Researcher: Our antibody Fv covers a surface of loop, helix and strand on a DUF424 family protein from Nitrososphaerota.

The target is: MHVEQNRQSRRLMSEEYAVRKMLYKGSLMVNICDKELLGRTLKEGELEVNISKDYFYEQLMDKEGIIALLKECSIANLVGEKTIENALRLKLASELSIRRIDNVPFLMIFKFTSGY

The starting binder is: VH: DVQLQESGPSLVKPSQTLSLTCSVTGDSISDHSWSWIRKFPGNRLEYMGYVFNEDYQFYNPSLKSRISITRDTSKNQYYLDLNSVTTEDTATYYCANGNLVYWGQGTLVTVSA VL: DIVLTQSPATLSVTPGNSVSLSCRASQSVFSYLHWYQQKSHESPRLLIKYAYTRVSGIPSRFRGRGRGTRFRLSINSVETEDFGMYFCQQSFATNQTFGGGTKLEIK

Structure prediction before any mutation:
Amino acid sequence: MHVEQNRQSRRLMSEEYAVRKMLYKGSLMVNICDKELLGRTLKEGELEVNISKDYFYEQLMDKEGIIALLKECSIANLVGEKTIENALRLKLASELSIRRIDNVPFLMIFKFTSGY
Amino acid sequence: DVQLQESGPSLVKPSQTLSLTCSVTGDSISDHSWSWIRKFPGNRLEYMGYVFNEDYQFYNPSLKSRISITRDTSKNQYYLDLNSVTTEDTATYYCANGNLVYWGQGTLVTVSA
Amino acid sequence: DIVLTQSPATLSVTPGNSVSLSCRASQSVFSYLHWYQQKSHESPRLLIKYAYTRVSGIPSRFRGRGRGTRFRLSINSVETEDFGMYFCQQSFATNQTFGGGTKLEIK
């Protein structure tokens, strides 16, 4: 009898994602990054980008939590390999839309709403 | 399996600091958020806040500057300190993980002269 | 703060019948609404997360529905072990809040 499935569901999921949620004209906008990127300054040539708490942090979430946000949101600003992998697996964007700065991937997702 | 257990005094006098410990077994407290919740007489639940580390925490604004939630990863414990208590702070106090899946059994704390 | 209003405050039911509990949020919490059961002398037990998703080990007679500001918990064919308090809780805001509860009791 092969029994390996249920052991993994009993451990805590790591809270690997920093999240900030905003409403804009009733639409949900989310900023999500890999938590280890918070506070880092990325440099590429003369370009310098800070992954600030003001933009990305209101709470930490696990994978299940951010998947729910990615499904609900209208706009997502995503930074980091772990964060973006979730959006790609949900088929919310193409790898071609990813920009890298200092080897850190950035992805913006804009979902259209047919309002007419 | 993750288990949480509250410990601390069951009686605290007004104006004193209520200090509780949550002991966690079955997983490391590192890289997870940890919460305190209380239940007042009459079944009203109040979220008190969480700690992740010294850089990332949240405290319920209704508790203002009276609350502190801290942790000690070497003991696998996290703590609640609530200053300047009154009889209105009488409640059952629960520790729980950040998404409120695993809860301690709860400890009743009475604030009385 | 996001206020969660649960109704009814008490719901009396004969085992075998079905019930529906209501939770209303003062502003949208999208799907960040969760349901807990609390029996006497026990800690809260998570039943439903993210409006719809049963936690592992929760019987299929428990079903969650809703999005935004209006949510329901259904219990089909209530069993004697189901009596107790039920709370909704939102995690959309960082300051999480709970509803006032519904007491499910034997009729």

What does that surface offer?

Modeller: The heavy chain (HC) meets the loop around L12 and a patch around Y57, while the light chain (LC) covers the helix from E64 to E72 and nearby strands. Residues without a chain label are the target's, and numbering is sequential along each chain. All structures and binding effects here are computed, not measured.

Researcher: What does HC F52V + HC Y56V do in CDR-H2?

Modeller: It ranks level with the parent sequence, which stays. The smaller valines keep L60 and Y57 but lose K35, L38 and K53. The binder repositions and HC D55 gains a salt bridge to K53, possibly compensating.

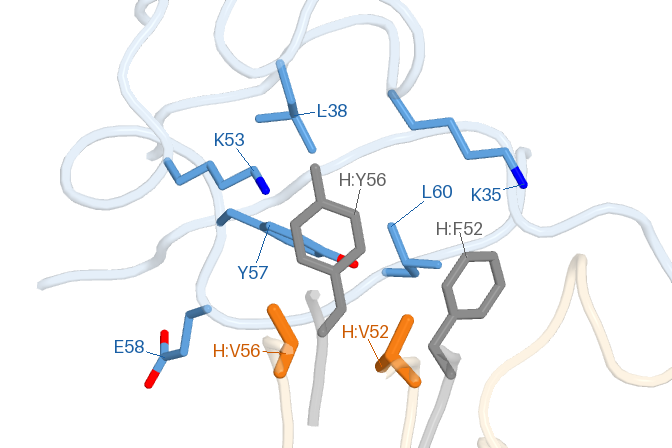
HC F52V + HC Y56V near K35, Y57 and L60, with old side chains gray, new ones orange and target residues blue. Dashes in these pictures mark polar contacts in a single prediction; the text counts only contacts that most of the models share.

Researcher: And HC Y56Q + LC Y50R + LC F92W?

Modeller: This design is a far poorer predicted binder. The original rings lie against Y57, the helix and L28, respectively. No reliable placement emerges without them, so contacts cannot explain the drop.

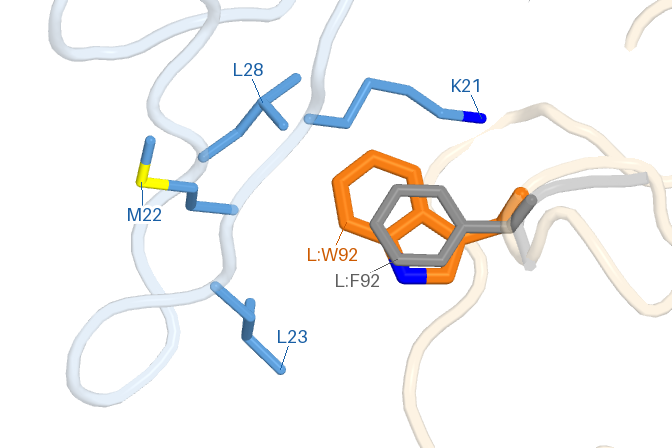
LC F92W near K21, L23 and L28.

Researcher: What about HC H32Y + LC Y32F, in each chain's first CDR?

Modeller: It scores far above the parent sequence and takes its place. The HC tyrosine rests on M13 and S14, whereas histidine touched L12 and hydrogen-bonded to the M13 backbone. LC F32 gives up backbone hydrogen bonds to G65 and L69 but lies against M61, G65, A68 and L69. That nonpolar patch plausibly suits phenylalanine, though either replacement could drive the gain.

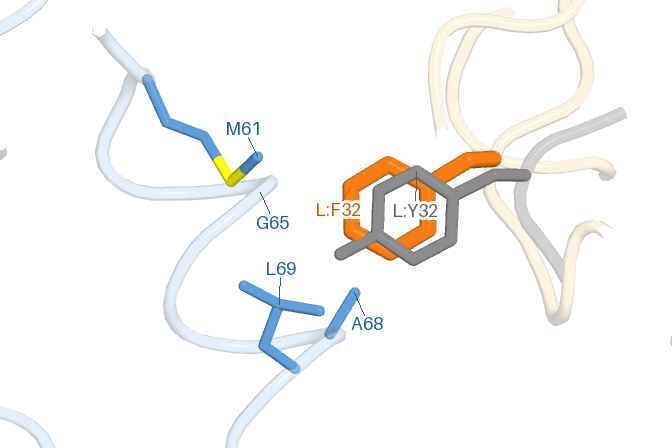
LC Y32F beside M61, G65, A68 and L69.

Researcher: How does HC Y50K + HC N97S fare?

Modeller: The ranking hardly moves, and neither is kept. In CDR-H2, lysine trades a hydrogen bond to Y57 for a salt bridge with E15, perhaps an even exchange. In CDR-H3, serine touches M13 as asparagine did.

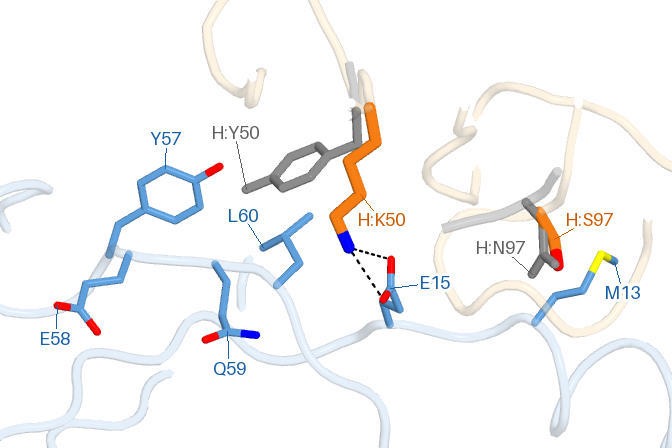
HC Y50K + HC N97S near M13, E15 and Y57.

Researcher: And HC Y56R + LC F30P + LC F32W?

Modeller: That ranks far worse. It alters the rings contacting Y57, L28 and L69. Proline might distort CDR-L1 and tryptophan might crowd the helix, but the modelled complex is too uncertain to tell.

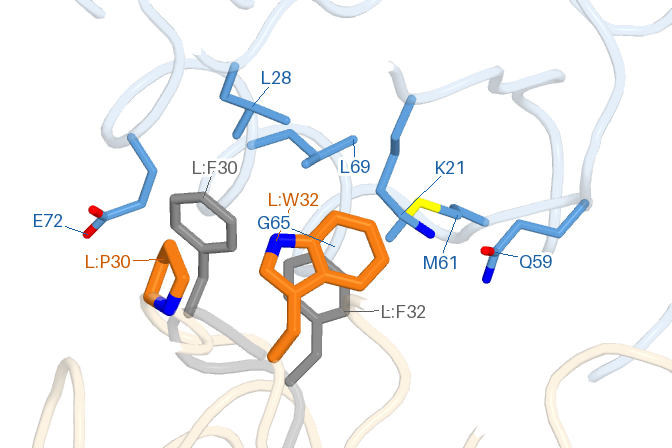
LC F30P + LC F32W near L28, L69 and E72.

Researcher: What comes of HC D31K + HC Q57L + LC F30Y?

Modeller: A better predicted binder, which becomes the parent sequence. HC K31 loses aspartate's backbone hydrogen bond to K35 and grazes S14 and E15, where a positive charge may suit the nearby acid. HC L57 brushes Y57, which glutamine did not steadily reach. LC Y30 keeps L28 and E72 but leaves L23. The binder also resettles, bringing HC V2 and HC Y32 onto L12, so no single cause stands out.

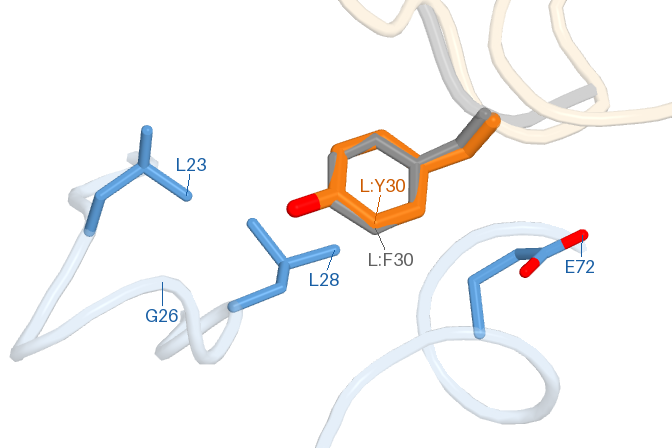
LC F30Y near L23, L28 and E72.

Researcher: What about HC K31M + HC Y102E?

Modeller: It scores about the same and is set aside. Methionine only skims K35. In CDR-H3, glutamate contacts S9 and M13, replacing tyrosine's backbone hydrogen bonds along S9 to R11 and its contact with L12. A new salt bridge from HC D27 to R10 may offset those losses.

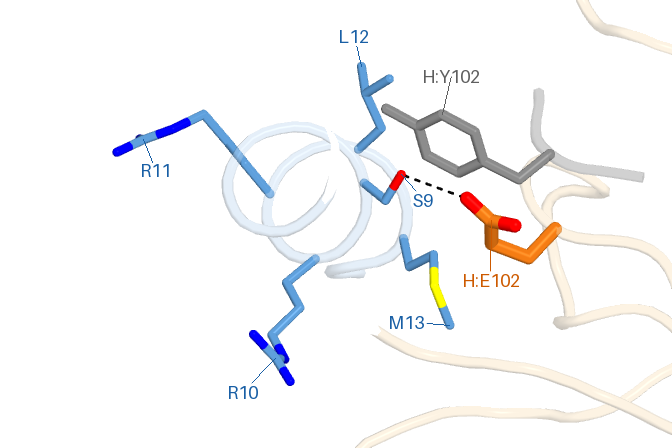
HC Y102E beside the loop from S9 to M13.

Researcher: And HC Y32W + HC S33N + HC F52L?

Modeller: This design ranks worse. The larger tryptophan leaves L12 and S14 for E15, E16 and K35, keeping M13. Asparagine bonds to Y57 in place of serine's hydrogen bonds to E15, and leucine moves from K35 and L60 to Y57. The looser hold on L12 and lost E15 bonds may both matter.

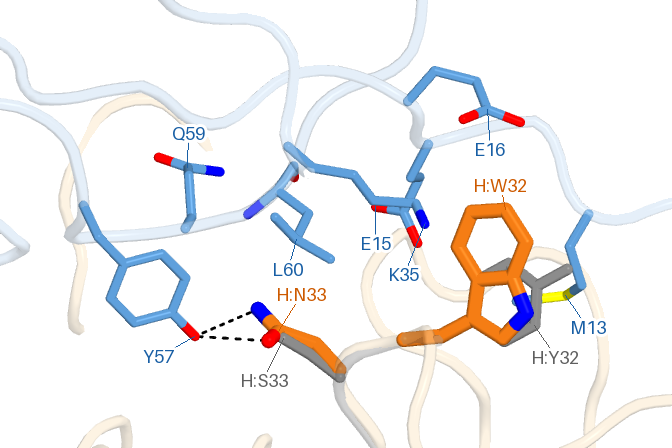
HC Y32W + HC S33N near M13, E15 and Y57, with the old binder laid onto the new pose.

Researcher: How about HC S33D + LC S31N + LC S91Y?

Modeller: It scores below the parent sequence. Aspartate bonds to Y57 and the L60 backbone, but puts a negative charge beside E15, serine's former partner. LC N31 loses the hydrogen bonds to E72, while LC Y91, in CDR-L3, reaches L60 and M61. Repulsion from E15 is a plausible cost, though not isolated.

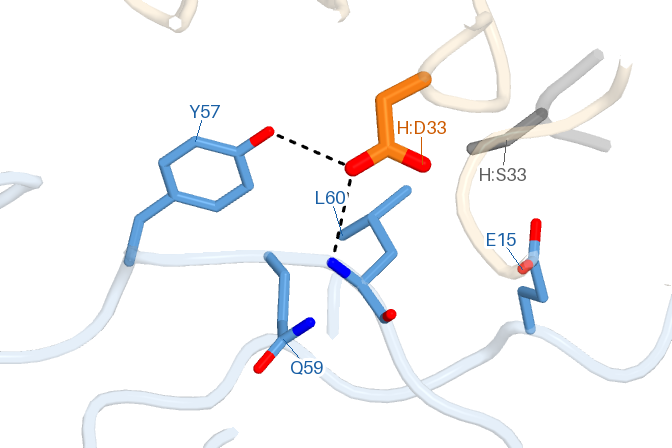
HC S33D near E15, Y57 and L60.

Researcher: What does HC I29V + HC K31L + HC F52Y do?

Modeller: It ties, roughly, so the parent sequence stands. HC position 29 has no lasting target contact either way, and leucine merely brushes S14. Tyrosine keeps the ring against K35 and L60 and adds a hydrogen bond to K35, without a net benefit here.

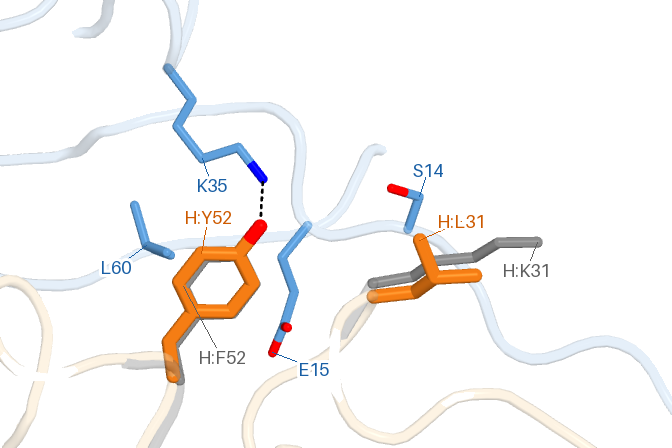
HC K31L + HC F52Y near S14, K35 and L60.

Researcher: And HC Y56R + HC L57Y + LC F32V?

Modeller: This is a much poorer predicted binder. Arginine retains L38 and Y57 but loses L60 and K53, whose charge could repel it. HC Y57, like leucine, just grazes the target's Y57. Valine scarcely reaches L69, probably too short to cover the helix patch as phenylalanine does.

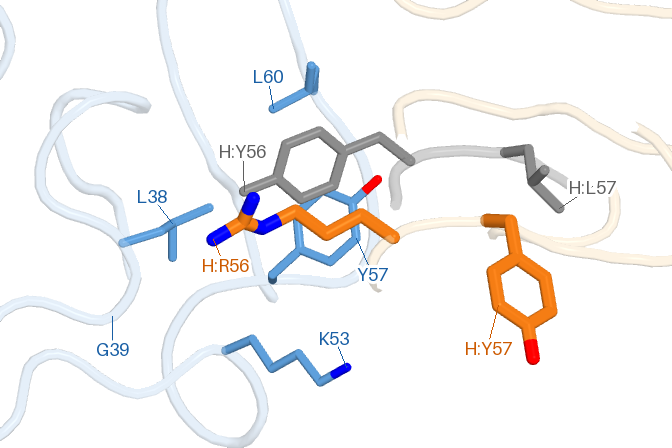
HC Y56R + HC L57Y near L38, K53 and Y57.

Researcher: What about HC Y32F + HC Y56M + LC F92E?

Modeller: It ranks worse. HC F32 loses L12, and methionine loses K53. Glutamate forms a salt bridge with K21 but abandons L28, suggesting that the charge pair does not cover the combined losses.

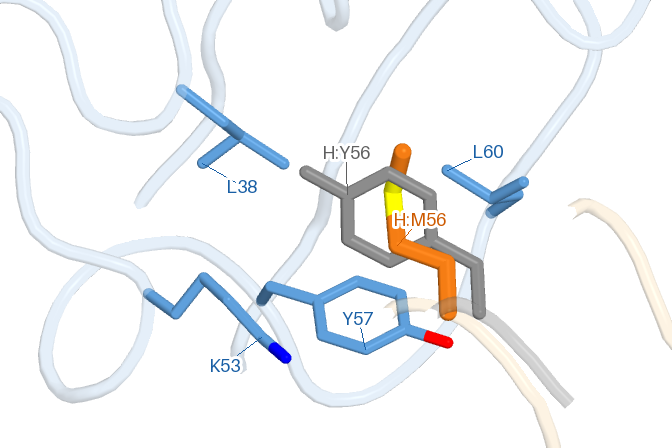
HC Y56M near L38, K53, Y57 and L60.

Researcher: And HC Y32L + HC Y50V + LC F92Q?

Modeller: The design scores far below the parent sequence. Leucine touches M13 and E15 but leaves L12 and S14, valine cannot hydrogen-bond to Y57, and glutamine holds K21 without L28. HC V2 and HC N97 also slip off L12, so lost nonpolar contact may contribute.

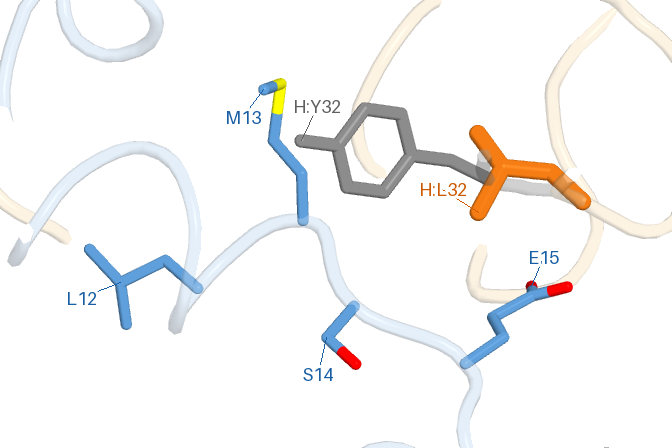
HC Y32L beside L12, M13, S14 and E15.

Researcher: How does HC F52Y + LC S31T + LC T94L fare?

Modeller: It ranks better and becomes the parent sequence. Tyrosine again hydrogen-bonds to K35. Threonine gives up serine's bonds to E72, while the longer leucine in CDR-L3 settles against E58 and Q59, previously only brushed. Since HC F52Y also appeared in a tied design, the LC replacements may contribute, though neither is isolated.

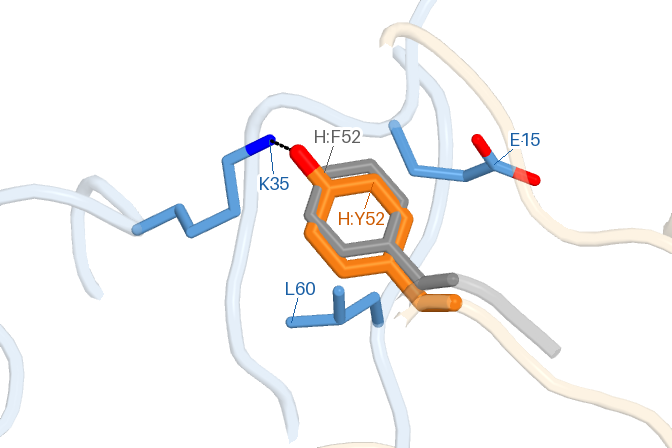
HC F52Y near E15, K35 and L60.

Researcher: What about HC Y32R + HC N97R + HC Y102N?

Modeller: The ranking is essentially unchanged, and none is kept. HC R32 bonds to the M13 backbone and lies against E15, HC R97 moves to M13, and asparagine has no stable contact. All three leave L12, so touching it from these positions seems dispensable. The contacts don't clearly explain the tie.

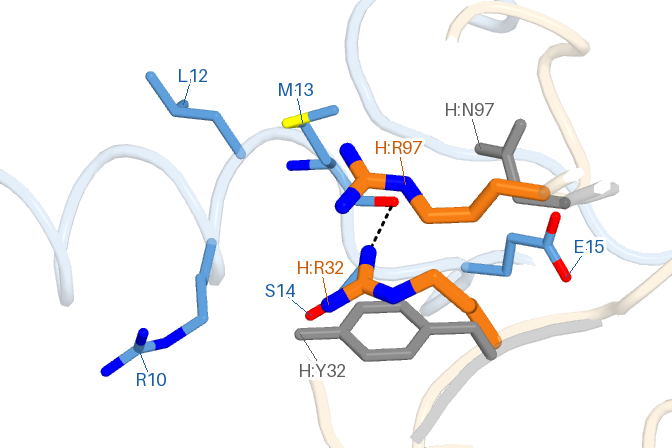
HC Y32R + HC N97R near L12, M13 and E15.

Researcher: Which design is best overall?

Modeller: The one combining HC D31K + HC H32Y + HC F52Y + HC Q57L with LC F30Y + LC S31T + LC Y32F + LC T94L. It is a far better predicted binder than the start, with a confidently modelled interface.

Its sequence is: VH: DVQLQESGPSLVKPSQTLSLTCSVTGDSISKYSWSWIRKFPGNRLEYMGYVYNEDYLFYNPSLKSRISITRDTSKNQYYLDLNSVTTEDTATYYCANGNLVYWGQGTLVTVSA VL: DIVLTQSPATLSVTPGNSVSLSCRASQSVYTFLHWYQQKSHESPRLLIKYAYTRVSGIPSRFRGRGRGTRFRLSINSVETEDFGMYFCQQSFALNQTFGGGTKLEIK

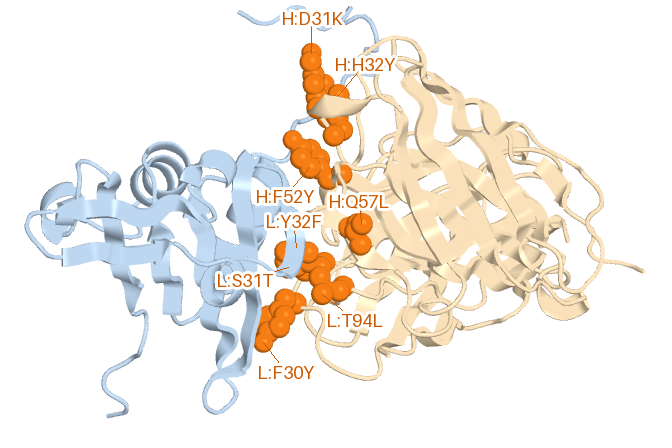
The final complex, with the target pale blue, the binder pale orange and side chains that differ from the start as orange spheres.

Researcher: What does this target want from a binder?

Modeller: The predictions favor aromatic cover of its nonpolar patches: LC F32 on A68 and L69, LC Y30 and LC F92 on L28, and HC Y32 along L12 to S14. HC Y52 and HC Y56 suit the region around K35, Y57 and L60, though paired valines are tolerated there, and LC L94 fits against E58 and Q59. The best design also keeps polar partners for the acids: small, neutral HC S33 for E15, HC N99 for D62, LC K49 for E64 and LC R67 for E72.

The predictions disfavor an acid at HC 33, arginine or glutamine at HC 56, valine or tryptophan at LC 32, and polar replacements for LC F92. Every design changes several residues together, so these preferences remain inferences.